Scientist: A cysteine sits in a loop beside a phenylalanine and two aspartates at this site on our target, a phosphotyrosine protein phosphatase I domain-containing protein from Cohaesibacter.

The target is: MTREATMLQTNILFVDETNNGRSILAEAYFNNGLMTEARAFSAGFSPTLELDPHVFDVLREEGIAPDDFCPKPIDVFLQAYSPRIDLIVGFKPMINAYKLPMFPHLPPVTHLTIEPAQDRIEQNGRRRAFRACFADVKMAVDRAMATGKLPNNQAA

The starting minibinder is: MTERERELLEELDEAIEKGDIILNYLLSELGKAFAEGTAAGADKAARIVAMMKRHARRYNPEAVDILDEMEREVERERRRYGQ

The predicted pose of the binder on its target:
Amino acid sequence: MTREATMLQTNILFVDETNNGRSILAEAYFNNGLMTEARAFSAGFSPTLELDPHVFDVLREEGIAPDDFCPKPIDVFLQAYSPRIDLIVGFKPMINAYKLPMFPHLPPVTHLTIEPAQDRIEQNGRRRAFRACFADVKMAVDRAMATGKLPNNQAA
Amino acid sequence: MTERERELLEELDEAIEKGDIILNYLLSELGKAFAEGTAAGADKAARIVAMMKRHARRYNPEAVDILDEMEREVERERRRYGQ
């Protein structure tokens, strides 16, 4: 791989309200593939302090190391040390309306439709809610890669 | 914020890699929690230190001894507030 090719890593930012469910799960799933050309991060408009323990449980069940995740505000991606963001991925539905801050390089914005895990708890219990949310995340991310909405991170 | 807390925050800042988004964010939040000067702030600090230790064990092992010392300092502060 040339020096220019290694400098062309595509950075994706998954943005949700609290960064405590579907956005973390999407980041984890996307990055769990074999990838040399794209990386995902996540953030929230109004992040919680701690990650829901069932995020850890679901990731562990799926064989994904859970130690590299926490809820965090979008502002951490606007710092001098922050990776350049090339694509912003929001989620629908979202209860509150938020405005994205201005990012350098004006990355395009797209959306995935995935019901929040937290909205499923009353019907299913918390454990099943997070498992179902992760199943939907996998399906939505796979579909988005297959259609070109997201960079494809799958091995050949 | 106590003088010991300030010293440990400075040690953490020196030990944490600039590119480590999670640890840099959590360090800033830890400083804010100490600045509150309340029992709630001390409880928040304890949770943040635990989060930092979990991350650092894998990605920044040089910070772990400093975080262990910070954890002890935060526990002393929490006991002072009757937590």

Colleague: All the structures and binding effects here come from computation, not from measurement.

Scientist: What does changing binder phenylalanine 34 to alanine do?

Colleague: Phe34, in helix 2, has no lasting contact with the target. Predicted affinity increases, and this variant becomes the running best, the base for further replacements. Alanine makes no lasting contact either. Binder Met51 gains contact with target Leu49, but any link is indirect.

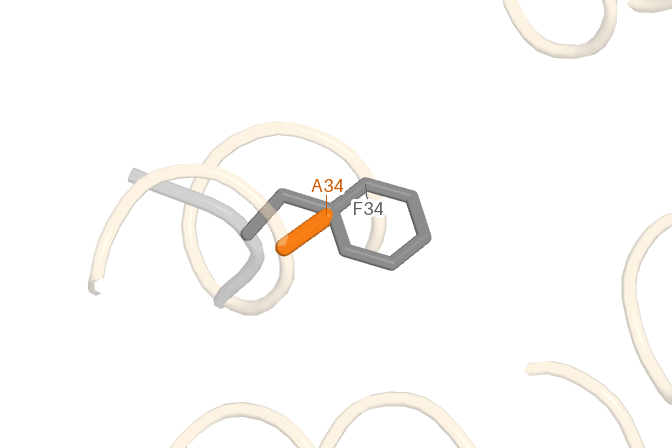
Phenylalanine 34 to alanine, with the old side chain gray and the new orange; target residues, blue elsewhere, are too distant to appear. Dashes in these pictures mark polar contacts in a single prediction; the text counts only contacts that most of the models share.

Scientist: And arginine 58 to lysine?

Colleague: This loop arginine forms a salt bridge with target Asp67. The replacement is predicted to be neutral, so arginine stays. Lysine only grazes target Ala65, suggesting that the bridge is dispensable.

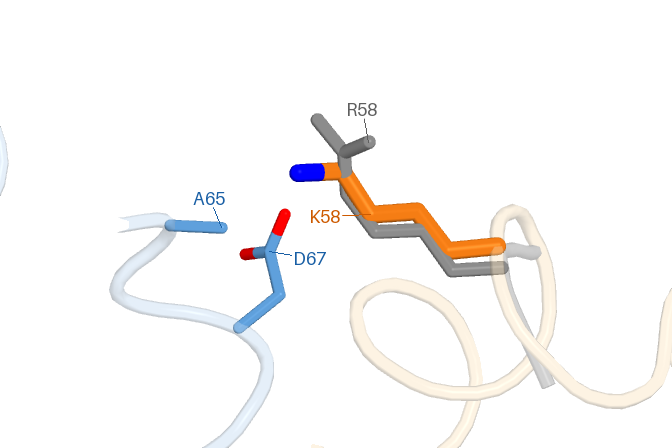
Arginine 58 to lysine, with target Ala65 and Asp67.

Scientist: What about tyrosine 59 to histidine?

Colleague: Tyr59, in the same loop, rests against target Asp68 and hydrogen-bonds to it. Predicted binding is stronger, and histidine is kept. The hydrogen bond remains, while binder Arg58 gains a salt bridge to target Asp68 and binder Arg54 contacts target Asp67. The smaller ring may let its neighbours approach these aspartates.

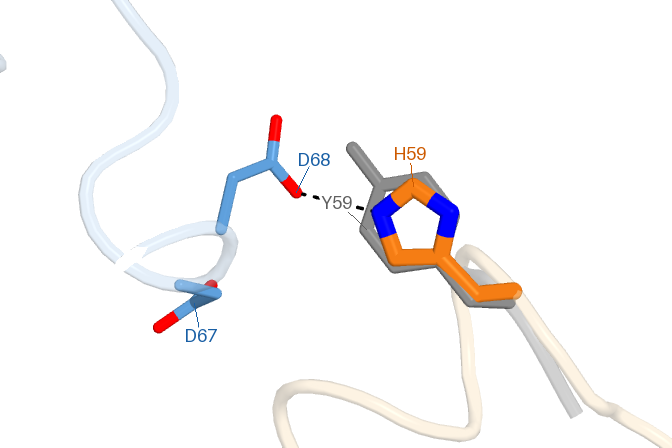
Tyrosine 59 to histidine, with target Asp67 and Asp68.

Scientist: Arginine 58 to lysine together with histidine 59 to asparagine?

Colleague: Both engage target Asp68, through a salt bridge and a hydrogen bond respectively. Predicted affinity is about unchanged, and neither replacement is kept. The new pair preserves both interactions, so similar polar groups seem to suffice.

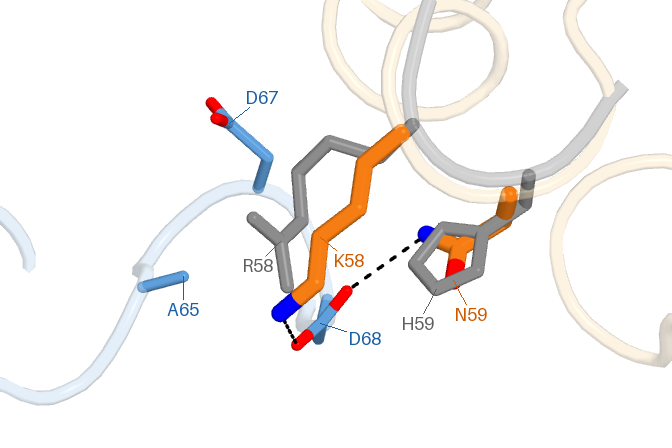
Arginine 58 to lysine and histidine 59 to asparagine, with target Ala65, Asp67 and Asp68.

Scientist: How about isoleucine 21 to methionine with isoleucine 22 to serine?

Colleague: In helix 2, Ile21 nestles against target Phe41, Phe77 and Pro83, and Ile22 against target Phe69 and Cys70. The pair is expected to reduce affinity greatly and is dropped. The binder has no reliable placement. Lost hydrophobic packing is plausible, though neither replacement can be singled out.

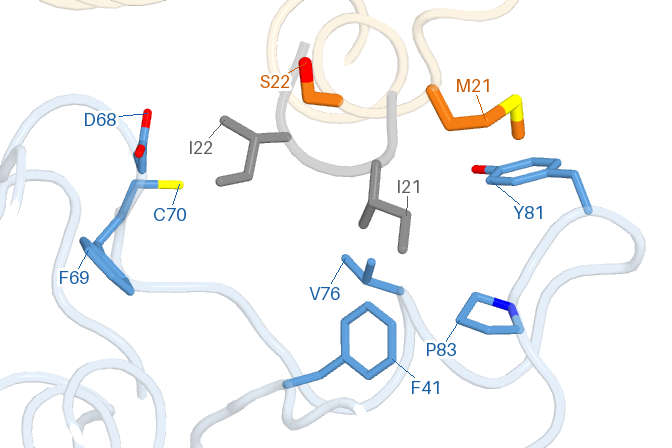
Isoleucine 21 to methionine and isoleucine 22 to serine, overlaid on the earlier pose, with target Phe41, Phe69, Cys70 and Pro83.

Scientist: And glutamate 17 to aspartate with histidine 55 to isoleucine?

Colleague: Glu17, in a loop, has no lasting target contact, while His55, in helix 3, hydrogen-bonds to the backbone of target Asp67. Predicted affinity increases, and both replacements join the running best. Asp17 remains unengaged, whereas Ile55 lies against target Asp68 and Cys70.

Nearby, binder Ile22 shifts from target Cys70 to Lys72, and binder Leu26 reaches that cysteine. Binder Arg54 gains contact with target Phe56 but loses its salt bridge to target Asp67. Better nonpolar packing may be responsible, although the two replacements are not separated.

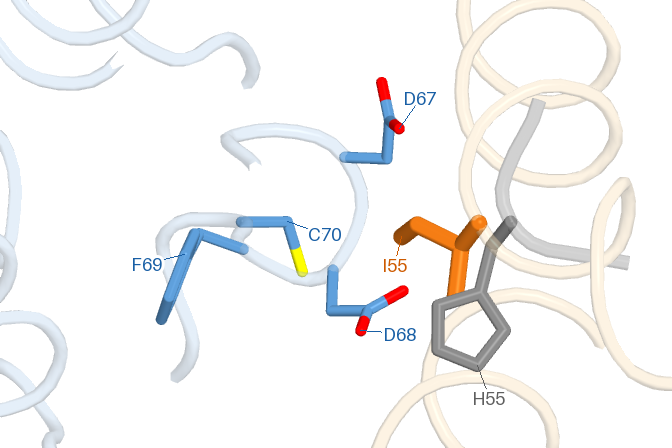
Histidine 55 to isoleucine, with target Asp67, Asp68, Phe69 and Cys70.

Scientist: What happens with leucine 26 to aspartate?

Colleague: Leu26, in helix 2, now touches target Cys70. Predicted binding is far weaker, so leucine stays. No dependable bound arrangement emerges, perhaps because a carboxylate is costly to bury against cysteine.

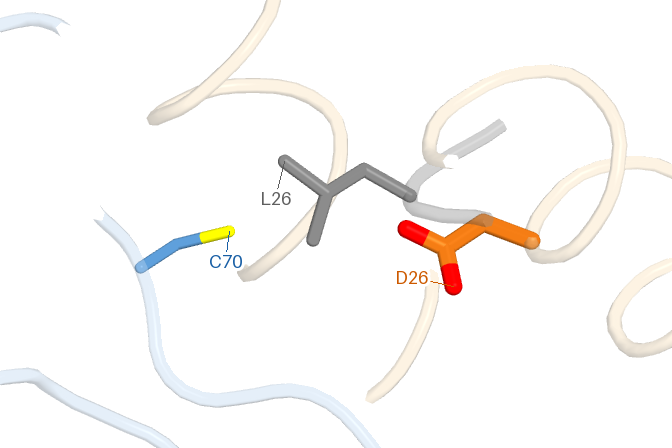
Leucine 26 to aspartate, with target Cys70.

Scientist: Isoleucine 21 to glutamate?

Colleague: Ile21 sits against target Phe41, Phe77 and Pro83. This replacement is predicted to be strongly deleterious and is set aside. The binder's position becomes uncertain; those nonpolar rings probably cannot compensate for stripping water from a charge.

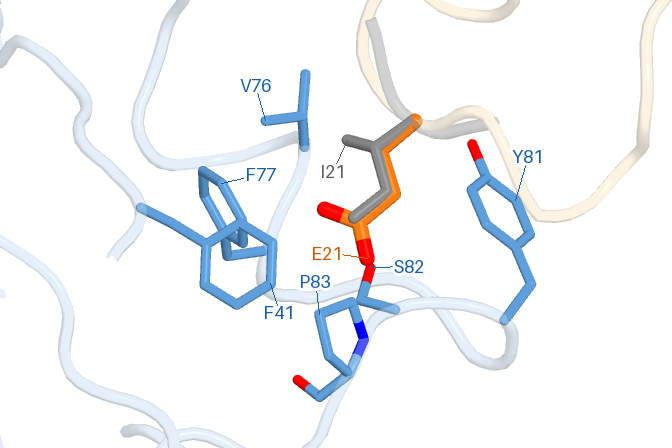
Isoleucine 21 to glutamate, overlaid on the earlier pose, with target Phe41, Phe77 and Pro83.

Scientist: What about methionine 51 to leucine?

Colleague: Met51, in helix 3, contacts target Leu49 and Glu50. Predicted affinity hardly moves, and methionine stays. Leucine touches the same pair, so another aliphatic chain of similar size apparently serves.

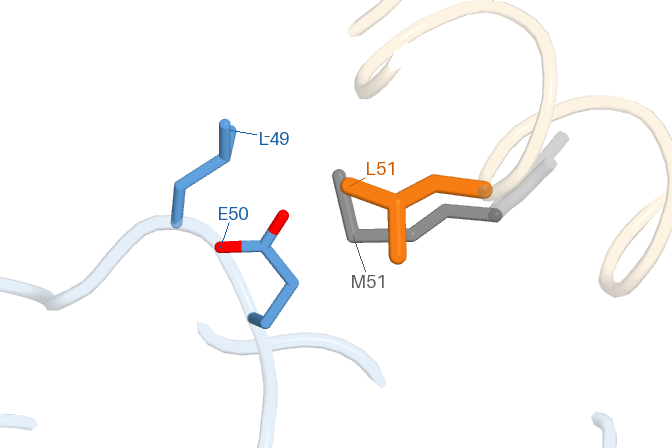
Methionine 51 to leucine, with target Leu49 and Glu50.

Scientist: And arginine 54 to tyrosine?

Colleague: From helix 3, Arg54 lies against target Phe56 and Asp67 and hydrogen-bonds to the target backbone at Asp67 and Phe69. Predicted affinity decreases sharply, so arginine remains. The variant has no trustworthy placement. A rigid phenol probably cannot reproduce arginine's spread of hydrogen-bond donors.

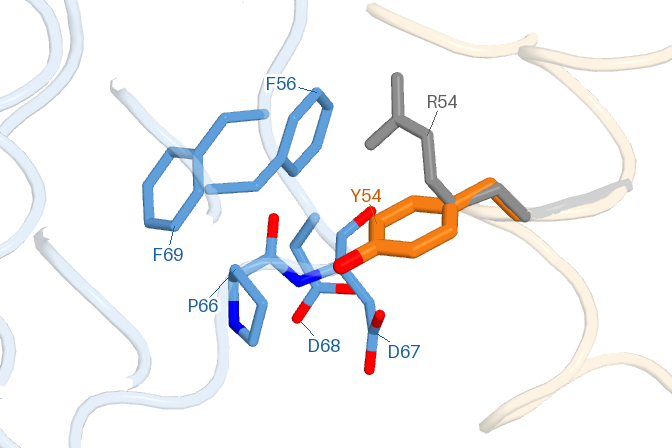
Arginine 54 to tyrosine, overlaid on the earlier pose, with target Phe56, Asp67 and Phe69.

Scientist: Tyrosine 25 to alanine plus arginine 54 to asparagine?

Colleague: Tyr25, in helix 2, covers target Lys72, Pro73 and Val76, while Arg54 holds the target's loop backbone. Predicted binding is much weaker, and the pair is discarded. The complex is too uncertain to read contacts from. Both side chains shrink, and either could account for the loss.

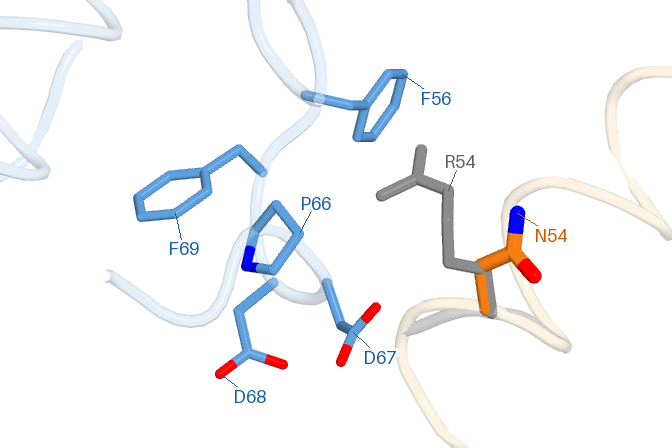
Arginine 54 to asparagine, overlaid on the earlier pose, with target Phe56, Asp67 and Phe69.

Scientist: How does arginine 54 to isoleucine fare?

Colleague: The arginine combines packing on target Phe56 with backbone hydrogen bonds. Isoleucine is expected to reduce affinity greatly and is not kept. No clear binding mode appears, possibly because this short, branched side chain lacks both reach and donors.

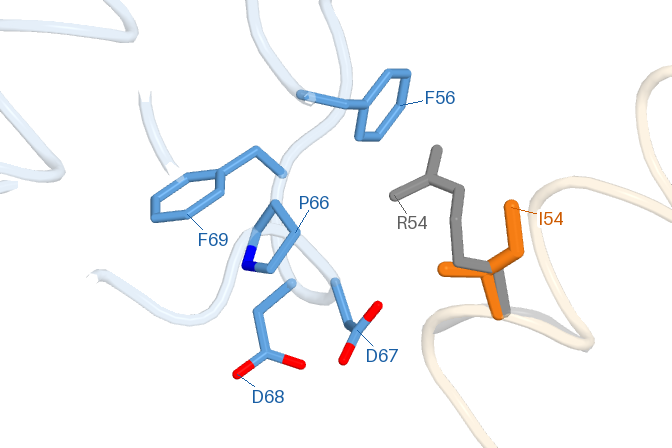
Arginine 54 to isoleucine, overlaid on the earlier pose, with target Phe56, Asp67 and Phe69.

Scientist: And arginine 47 to histidine?

Colleague: Arg47, in helix 3, touches target Leu49 and forms a salt bridge with target Glu50. Predicted affinity decreases steeply, so arginine stays. Histidine hydrogen-bonds to that glutamate, but the bridge disappears, as does binder Met51's contact with it. A shorter, mostly uncharged side chain seems a poor partner here.

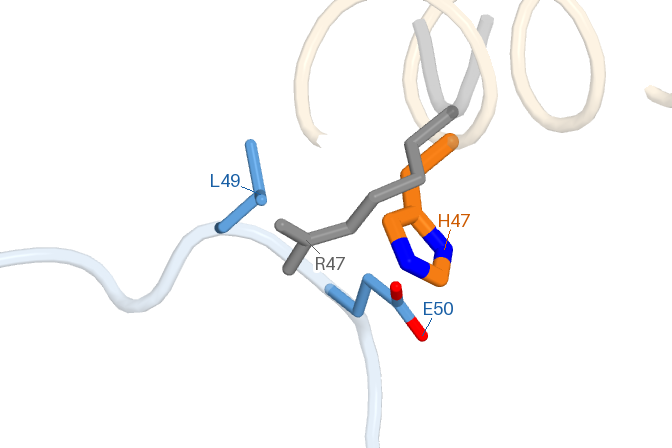
Arginine 47 to histidine, with target Leu49 and Glu50.

Scientist: What does methionine 51 to tyrosine do?

Colleague: Met51 rests on target Leu49 and Glu50. Tyrosine is predicted to be highly deleterious and is rejected. It instead contacts target Cys70 and hydrogen-bonds to the backbone of target Phe69, while binder Arg54 loses its backbone hydrogen bonds. The bulky ring may displace that arginine, costing more than the new bond provides.

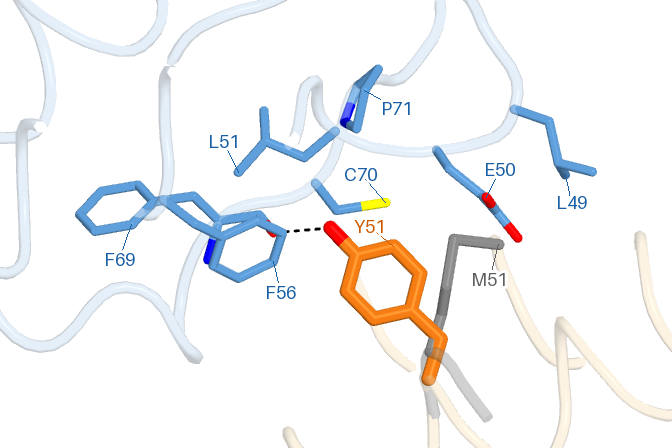
Methionine 51 to tyrosine, with target Leu49, Glu50, Phe69 and Cys70.

Scientist: Arginine 54 to leucine?

Colleague: Arg54 spans target Phe56, Asp67 and Phe69. With leucine, predicted binding is far weaker, and the running best stands. The binder cannot be placed reliably. As with isoleucine, nonpolar bulk seems no substitute for arginine's hydrogen bonding.

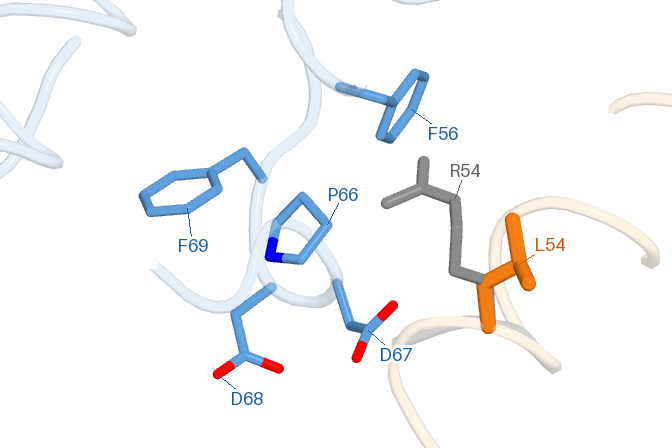
Arginine 54 to leucine, overlaid on the earlier pose, with target Phe56, Asp67 and Phe69.

Scientist: How about isoleucine 22 to methionine with tyrosine 25 to tryptophan?

Colleague: Both touch target Lys72, and Tyr25 also meets target Pro73 and Val76. Predicted affinity decreases greatly, so neither is kept. Met22 spreads across target Asp68, Phe69, Cys70 and Lys72, but Trp25 loses the lysine, and binder Leu26, Arg47 and Ile55 also lose contacts. Together, the replacements may crowd the interface.

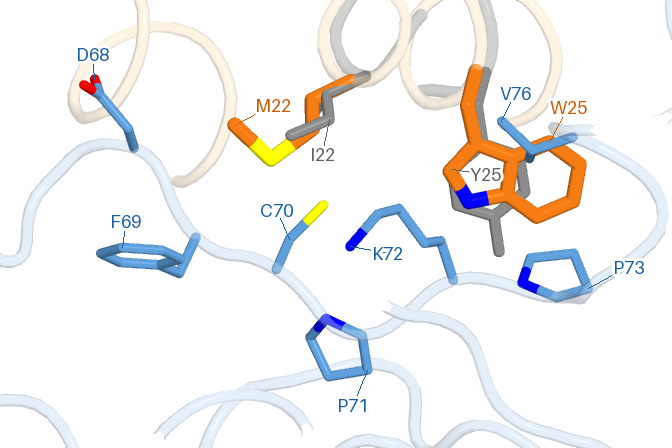
Isoleucine 22 to methionine and tyrosine 25 to tryptophan, with target Cys70, Lys72, Pro73 and Val76.

Scientist: And tyrosine 25 to leucine?

Colleague: The ring lies over target Lys72, Pro73 and Val76. Leucine is expected to reduce affinity severely, so tyrosine remains. There is no convincing bound arrangement, suggesting that this patch needs tyrosine's shape and reach beyond simple hydrophobicity.

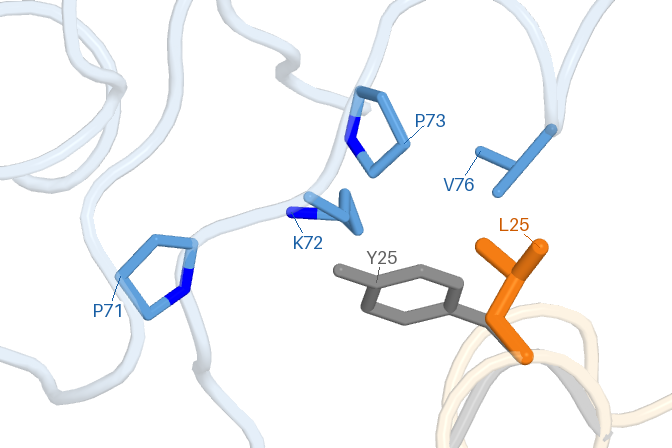
Tyrosine 25 to leucine, overlaid on the earlier pose, with target Lys72, Pro73 and Val76.

Scientist: What about leucine 26 to glutamate?

Colleague: Leu26 leans on target Cys70. Predicted binding is much weaker, and leucine stays. Glutamate only brushes target Cys70 and Pro71. As with aspartate, negative charge probably suits this contact poorly.

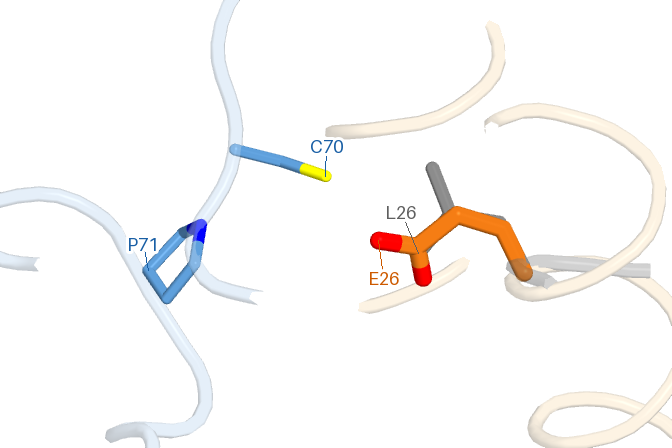
Leucine 26 to glutamate, with target Cys70 and Pro71.

Scientist: Which design is best overall?

Colleague: The one combining phenylalanine 34 to alanine, tyrosine 59 to histidine, glutamate 17 to aspartate and histidine 55 to isoleucine. Its predicted binding is far stronger than the starting design's, and its interface is confidently modelled.

Its sequence is: MTERERELLEELDEAIDKGDIILNYLLSELGKAAAEGTAAGADKAARIVAMMKRIARRHNPEAVDILDEMEREVERERRRYGQ

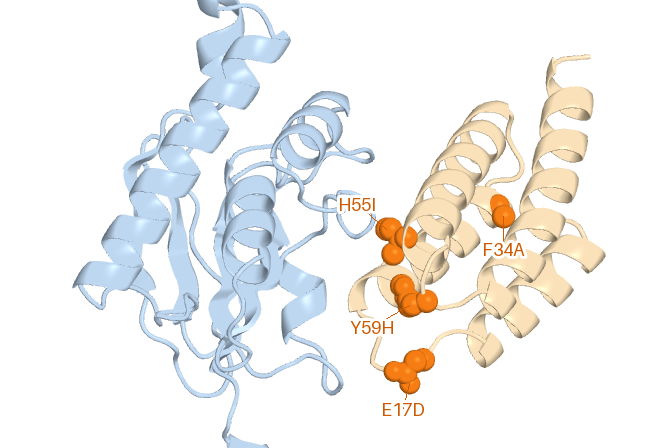
The final complex, with the target pale blue, the binder pale orange and side chains that differ from the start as orange spheres.

Scientist: So what does this target want from a binder?

Colleague: On binder helix 2, the predictions favor nonpolar Ile21 against target Phe41, Phe77 and Pro83, the Tyr25 ring over target Lys72, Pro73 and Val76, and Leu26 on target Cys70. Binder Ile22 also packs here, though it is never varied alone.

On helix 3, they favor Arg47 paired with target Glu50, Arg54 bonded to the target backbone at Asp67 and Phe69, and methionine or leucine at position 51. Binder Ile55 may help too, while the loop at 58 and 59 tolerates similar polar residues.

They disfavor acids at binder positions 21 and 26, leucine at 25, tyrosine at 51, methionine at 22 combined with tryptophan at 25, and giving up the arginine at 47 or 54.